Editing a nanobody against a CARDB domain-containing protein

A tryptophan set in a loop was the most distinctive residue of this site on a CARDB domain-containing protein from Katanobacteria. Near it lay a strand available for backbone pairing, further aromatic and aliphatic side chains, and an acidic patch. The binder was a nanobody of 125 residues. All structures and binding outcomes here came from computation, not experiment.

Target sequence: MGQVLPTQFQGENASIPWVLSFTWATTVSSPTSVTAYKNGSDVSSTVLSGSNSVSGTNLTLKNLGSTTGGELYIIDIVVAVDGVTDEWWLPVQVLKETTGKTT

Starting nanobody: QVQLVESGGGSVQAGGSLRLSCAASGRSLSDFTNAWFRQAPGKERENVAVIYRGSGRTYYAESVKGRFTISRDNAKNTVYLQMNSLKPEDTAVYYCAAEGPTIKSPYGVIPDDYWGQGTQVTVSS

The predicted pose of the binder on its target:
């Protein structure tokens, strides 16, 4: 089971390259996998675009976009940090862009 | 959010033992990879020991292998560093950490690593 990261938020019309920065580490490898789930279903081909990349100890994920407002996506990241493969879950709550600023 | 508090540091003669404790509040430490780091005056901080999330597999710096043992007590939400056969070169401030990435985006920067304030260990010859 992956380590659950703090939930992030993005608008339904945004395309966001989320970055995991392992500031305490020396090395980060290209990820073994990066998968997006909605309701337990793999929706990666729908909502992930572009490429994952590593620069120093920063892992830039494929852009999360083409999402549906009101839905929760879990990005499941499997990557070696300092030679040890581990798993992180990045929850992203997608907001509907027409209603988010009123009380 | 996690608060970490180290304890158990102090002065000891070479060859002695100390046990450091790192008590956490907030989230369970078992949800993180936990580590001990140390920093001696004028030196860079170094990783001393790690206990990995899930499996509980451990890693030790070469300078402490066979002498130090990291462990975790989930019921007390506490990570320990048992330090045996202490040497003057082990003198440092010891920090515990709950390791995690910092999340960056156009919206900002959200850290998910947590660190204690440090506890001093002094080993005299």

Residues are numbered sequentially along each chain, not by an antibody scheme. In the starting model, the nanobody's CDR3 supplied most of the interface. Its Glu99 lay against the loop tryptophan, target Trp24, and its Pro101 sat among target Leu5, Leu20, Phe22 and Trp88. Its Thr102 and Lys104 paired backbone to backbone with target Ser21 and Val19, while its Ile103 and Ser105 to Tyr107 covered the surface around target Trp18 and Ile16. CDR1 met the target's N-terminal segment, and CDR2 reached target Val84 and Asp86. A script chose the edits, applying each set to the current lead, initially the starting nanobody.

The first round, E99D, was flagged as a possible loss of predicted affinity. Glu99 had touched target Trp24 and made a backbone hydrogen bond to target Gln3. Aspartate kept only the tryptophan contact, and the neighbouring Gly100 lost its backbone bond to Trp24. A shorter acid probably brought charge close to the ring while offering it less nonpolar surface. The edit was dropped.

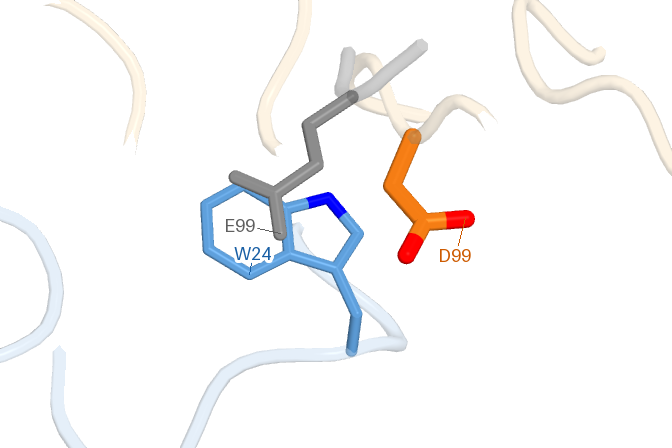
E99D beside target Trp24, with the old side chain in gray, the new one in orange and target residues in blue. Throughout, dashed lines are the polar contacts of just the one model drawn; the text follows the consensus of the predictions, so the two can differ.

With R53S in round 2, predicted affinity worsened. Arg53 in CDR2 had formed a salt bridge with target Asp86, bonded to the backbones of target Met1 and Glu87, and touched Gly2 and Gln3. Serine retained only Gln3, and several CDR3 contacts also disappeared. Losing the arginine's reach and charge plausibly explained the result in this background. The current lead stood.

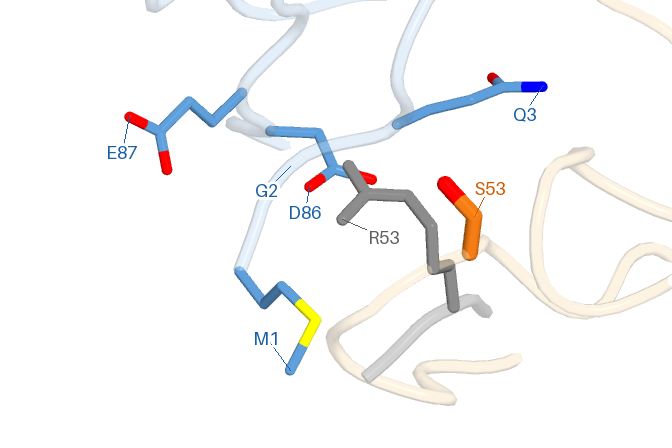
R53S with target Met1, Gly2, Gln3, Asp86 and Glu87.

The E99F mutant of round 3 showed enhanced binding in the model. Phenylalanine gave up the backbone bond to target Gln3 but stayed against Trp24, which the binder's Thr33 now touched too, and binder Tyr52 gained a hydrogen bond to target Asp82. Since Gly100 lost its bond here just as it had with aspartate, the likelier distinction was a nonpolar partner for the tryptophan. This design became the current lead.

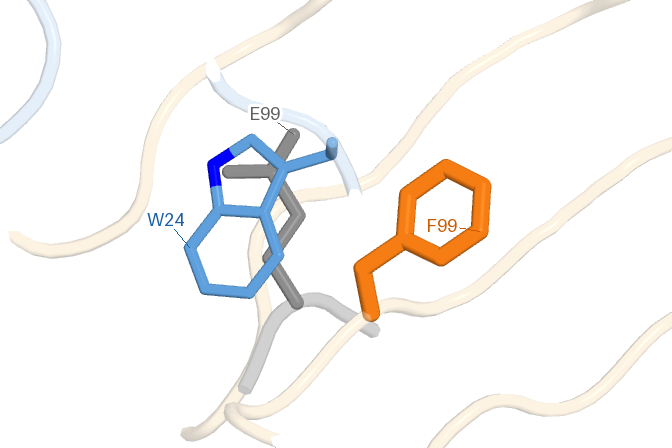
E99F beside target Trp24.

Round 4 entered T102N, a large predicted regression from the current lead. Both residues made the same backbone pairing with target Ser21, so the contacts did not explain the loss. Threonine's branched side chain favors an extended backbone more than asparagine's does, and may have steadied this stretch of CDR3. Threonine was retained.

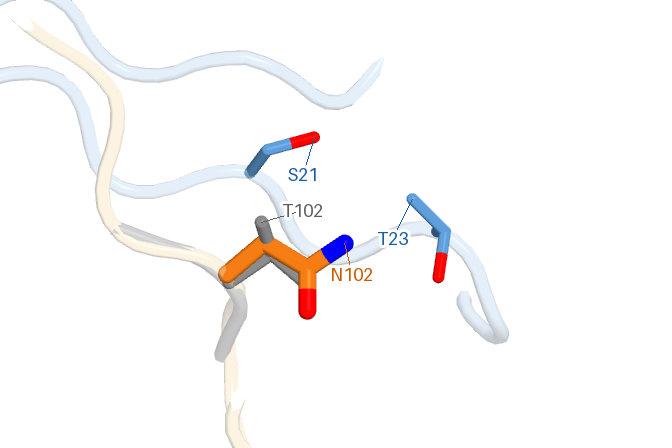
T102N with target Ser21 and Thr23.

Engineered together in round 5, T33V, R53S and I110Y tightened predicted binding. In CDR1, Val33 added target Trp88 to the Trp24 contact that threonine had made, while Arg27 and Asp31 gained hydrogen bonds to the backbone of target Val4. Ser53 again gave up the salt bridge, and CDR2 lost its bonds to target Asp82. Tyr110, like the isoleucine before it, only grazed target Gln8. A nonpolar valine between tryptophans made chemical sense, but no edit could be credited separately. All three were carried forward, including one that had been unfavorable alone.

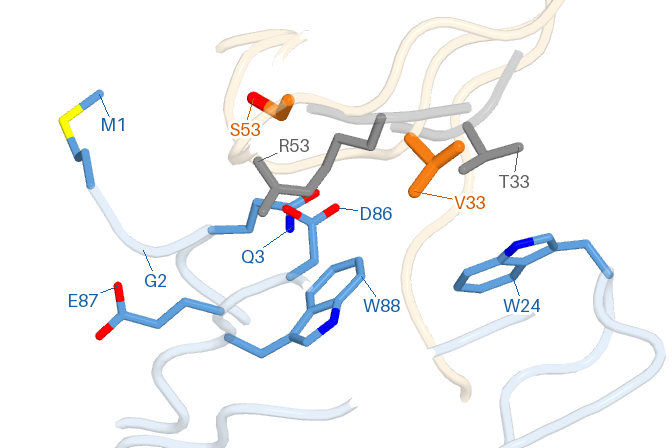
R53S and T33V with target residues including Gln3, Trp24, Asp86 and Trp88.

The binder bearing R27E, D31E and G100L in round 6 was predicted to underperform the current lead by a wide margin. Both CDR1 bonds to target Val4 vanished: Glu27 had no lasting partner, and Glu31 bonded through its backbone to target Gln3 instead. Leu100 touched target Pro6, whereas glycine had lain lightly against Trp24 and Trp88. Binder framework residues 37, 47 and 50 now met Trp24, suggesting that the nanobody had shifted on the site. None of the edits was kept.

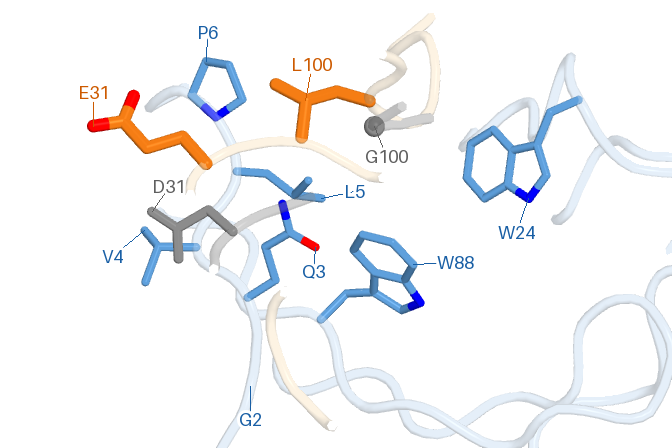
D31E and G100L with target residues including Gln3, Val4, Pro6, Trp24 and Trp88.

Round 7 flagged S105T as a possible drop in modelled affinity. Threonine touched target Trp18 as serine had, but the binder's Tyr107 lost its contact with that ring. The added methyl group may have crowded a snug turn of CDR3. Serine stayed.

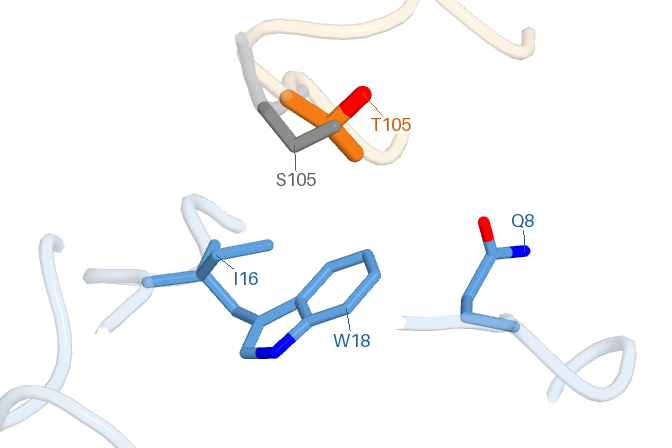
S105T with target Gln8, Ile16 and Trp18.

Under S55G in round 8, predicted affinity was roughly maintained. Ser55 in CDR2 had made a backbone hydrogen bond to target Asp86, whereas glycine made no consistent contact. That bond apparently contributed little, and the current lead was unchanged.

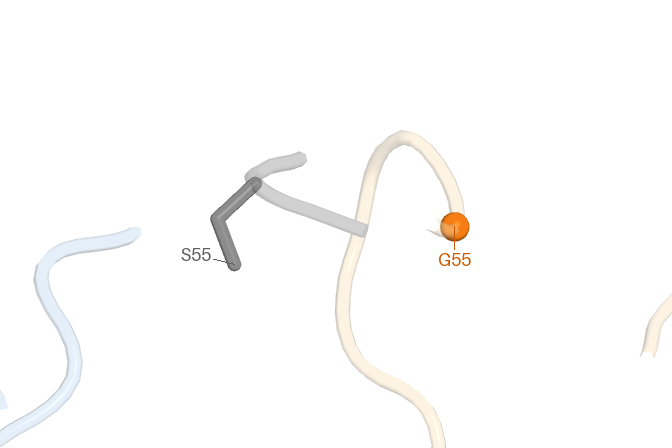
S55G, with the old binder laid onto the new pose and no target residue near enough to be drawn.

In round 9, the mutant carrying F99M, K104L and S105V had greatly diminished computed binding. Met99 still touched target Trp24, Leu104 preserved the lysine's contacts with target Val19 and Ser21, and Val105 remained on target Trp18. Binder Gly100 regained its bond to Trp24 as Pro101 lost touch with it. These modest changes did not account for so large a fall, although valine repeated the branching that threonine had introduced at position 105. The set was discarded.

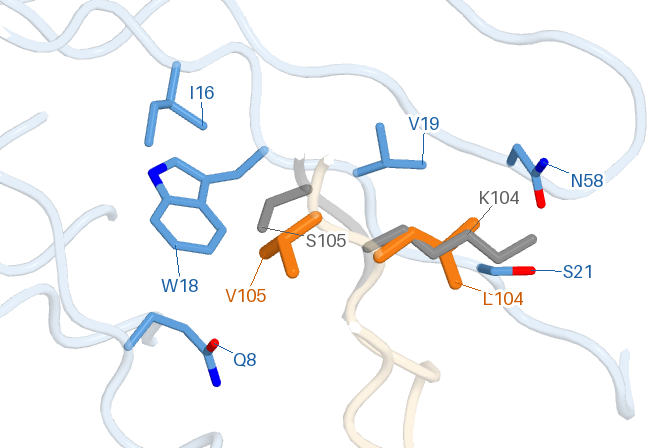
K104L and S105V with target residues including Trp18, Val19 and Ser21.

Round 10, Y52I, was a steep step back from the current lead in the prediction. Tyr52 had rested against target Val84, and isoleucine found no stable partner. The binder's Gly54 and Ser55 also lost their backbone bonds to target Asp86. The long aromatic side chain seemed to hold CDR2 against this edge of the site, and it was retained.

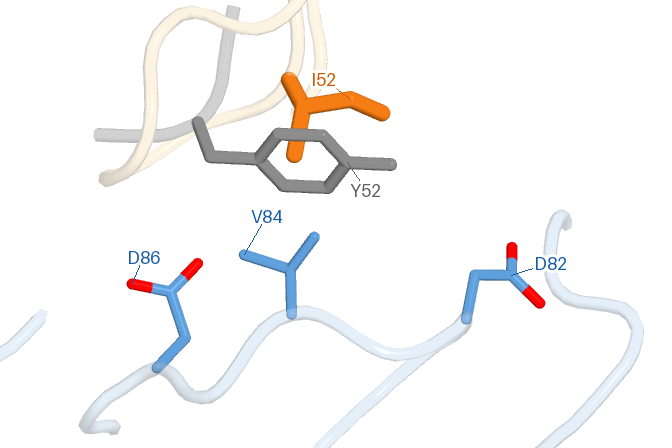
Y52I with target Asp82, Val84 and Asp86.

Introduced in round 11, D31I, G100L and K104S sharply loosened predicted binding. Ile31 traded the aspartate's bond to target Val4 for a backbone bond to Gln3, and binder Arg27 lost its hold although unedited. Ser104 kept the backbone pairing with target Val19 but not the lysine's packing against Val19 and Ser21. Leu100 again met target Pro6 as the framework moved onto Trp24. The resemblance to round 6 pointed to position 31 or 100 without separating them. The current lead remained.

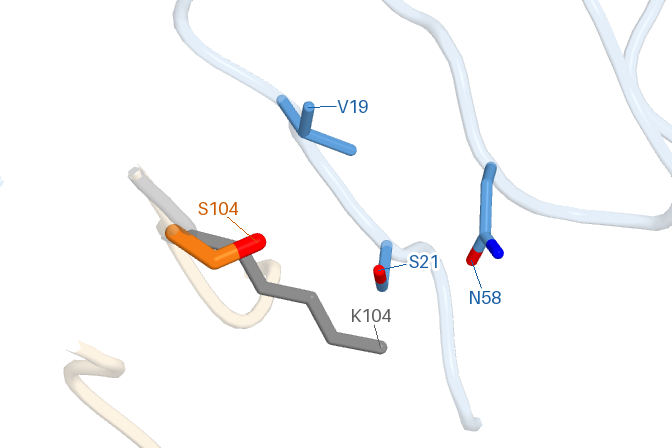
K104S with target Val19, Ser21 and Asn58.

The round 12 binder, bearing S53H, R57W and T102N, was computed to underperform the current lead. His53 kept the contact with target Gln3, Trp57 that with Val84, and Asn102 the pairing with Ser21. Elsewhere, binder Ile103 and Tyr110 gained contacts with target Leu90 and Gln8, while Ser55 lost its bond to Asp86. Given round 4, asparagine was a reasonable suspect, though the contacts identified no cause. These edits were set aside.

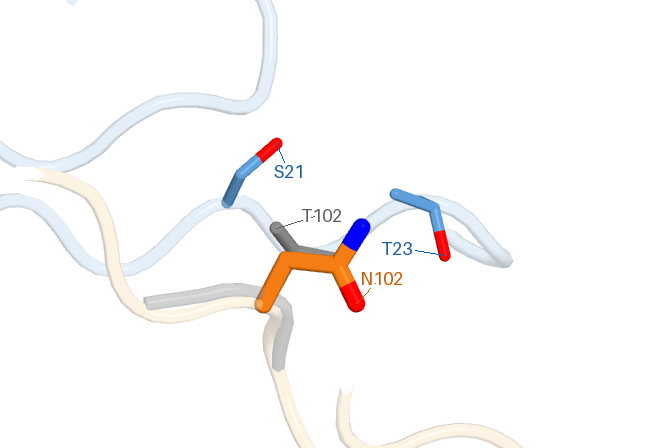
T102N with target Ser21 and Thr23.

Round 13 tested R57W alone and flagged it as probably neutral for predicted affinity. Tryptophan lay against target Val84 just as arginine had, suggesting that this CDR2 contact did not depend on charge. It also made R57W an unlikely cause of the previous loss. Arginine stayed.

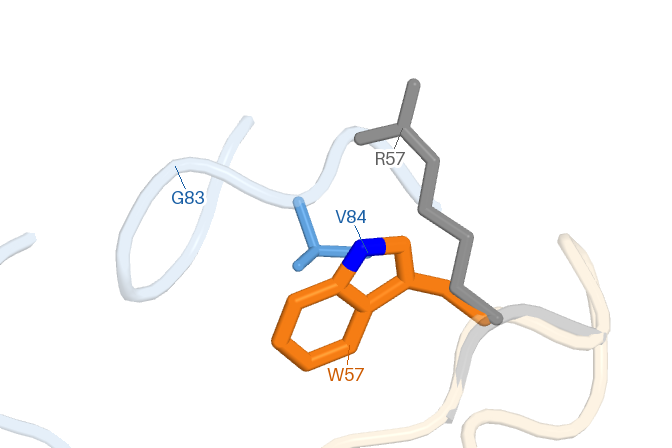
R57W with target Gly83 and Val84.

With F99I, G100A and P101L in round 14, predicted affinity worsened greatly. The model could not place the binder reliably, so no new contacts could be read. The original residues had together faced target Trp24, with Pro101 also reaching Leu5, Leu20, Phe22 and Trp88. Replacing a flexible glycine and a rigid proline at once may have disrupted the loop's shape. The set was rejected.

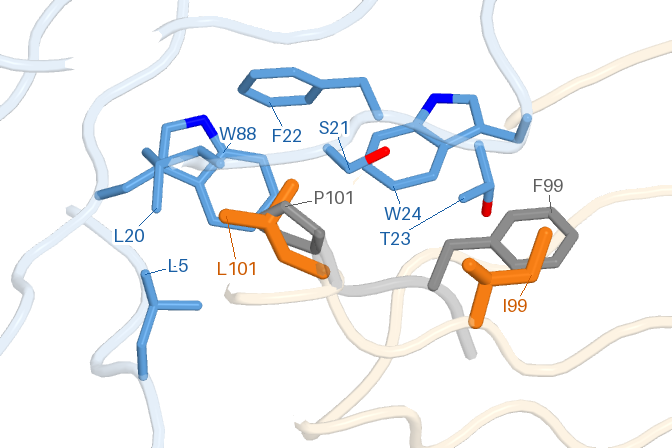
P101L and F99I with target residues including Leu5, Leu20, Phe22, Trp24 and Trp88.

The round 15 mutant, with D31F, G100N and T102L, showed much diminished binding in the model. Asn100 bonded to target Gln3 and touched Leu5, while Leu102 kept the Ser21 pairing and added target Thr23. However, Phe31 made a backbone bond to Gln3 in place of the aspartate's bond to Val4, and binder Arg27 again let go of Val4 and Pro6. The new contacts apparently failed to offset the losses, and nothing was carried forward.

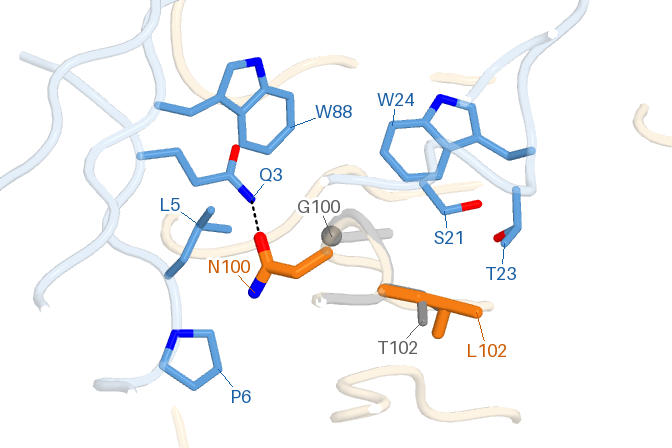
T102L and G100N with target residues including Gln3, Leu5, Ser21 and Thr23.

Round 16 entered F99L, a predicted improvement on the current lead. Leucine kept the contact with target Trp24, and the binder gained backbone hydrogen bonds from Gly100 to Trp24 and from Val33 to target Gln3. Its Pro101 no longer touched Trp24, and its Ser55 lost the Asp86 bond. Leucine perhaps supplied nonpolar surface while letting the nearby backbone settle better than phenylalanine had. This design became the current lead.

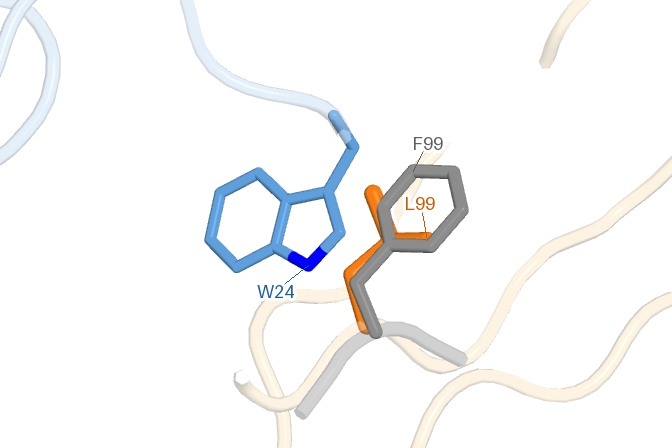
F99L beside target Trp24.

Engineered into that design in round 17, P101V markedly loosened predicted binding. Valine reached the same target residues as proline, namely Leu5, Leu20, Phe22 and Trp88. Yet in CDR1, Arg27 lost its bond to target Val4, and Val33 lost both Gln3 and Trp88. Proline's ring probably fixed a loop geometry that hydrophobicity alone could not reproduce. Proline was kept.

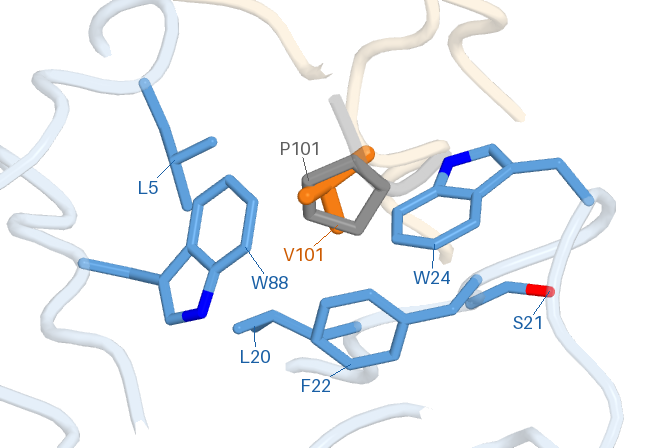
P101V with target residues including Leu5, Leu20, Phe22 and Trp88.

The best design overall was the one from round 16, differing from the start by T33V, R53S, E99L and I110Y. Its interface was modelled with confidence, and its predicted binding was far better than that of the starting nanobody.

Final nanobody: QVQLVESGGGSVQAGGSLRLSCAASGRSLSDFVNAWFRQAPGKERENVAVIYSGSGRTYYAESVKGRFTISRDNAKNTVYLQMNSLKPEDTAVYYCAALGPTIKSPYGVYPDDYWGQGTQVTVSS

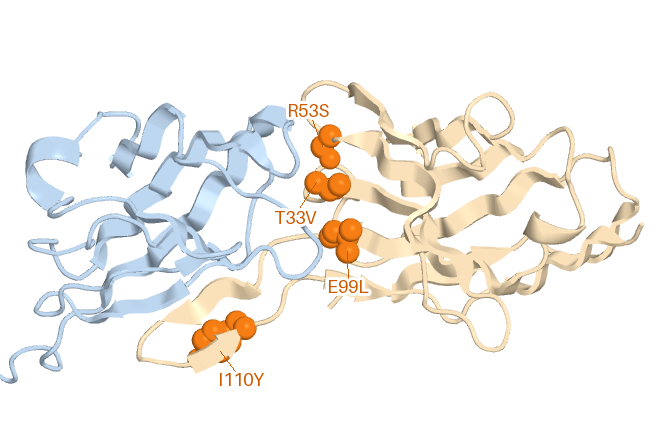
The final complex, with the target in pale blue, the binder in pale orange and the side chains that differ from the start as orange spheres.

For this target, the predictions favored nonpolar cover for Trp24 and Trp88: leucine at binder position 99, ahead of phenylalanine and the acids, and proline at 101 in the hydrophobic cluster. Valine at 33 fitted this picture, though it was tested only in combination. Along the target strand bearing Val19 and Ser21, they favored backbone pairing with threonine at 102, followed by a small serine at 105 beside target Trp18. In CDR2 they favored tyrosine at 52 against target Val84, while positions 55 and 57 tolerated the edits tried. The salt bridge from position 53 could be spared only alongside other changes.

The predictions argued against an acid at 99, valine at 101, asparagine at 102, branching at 105 and isoleucine at 52. They also favored keeping Arg27 and Asp31 on the backbone of target Val4, along with Gly100 and Lys104, although these were only ever changed in groups. Above all, they favored side chains that appeared to preserve the shape of CDR3, since touching the same target residues was often not enough.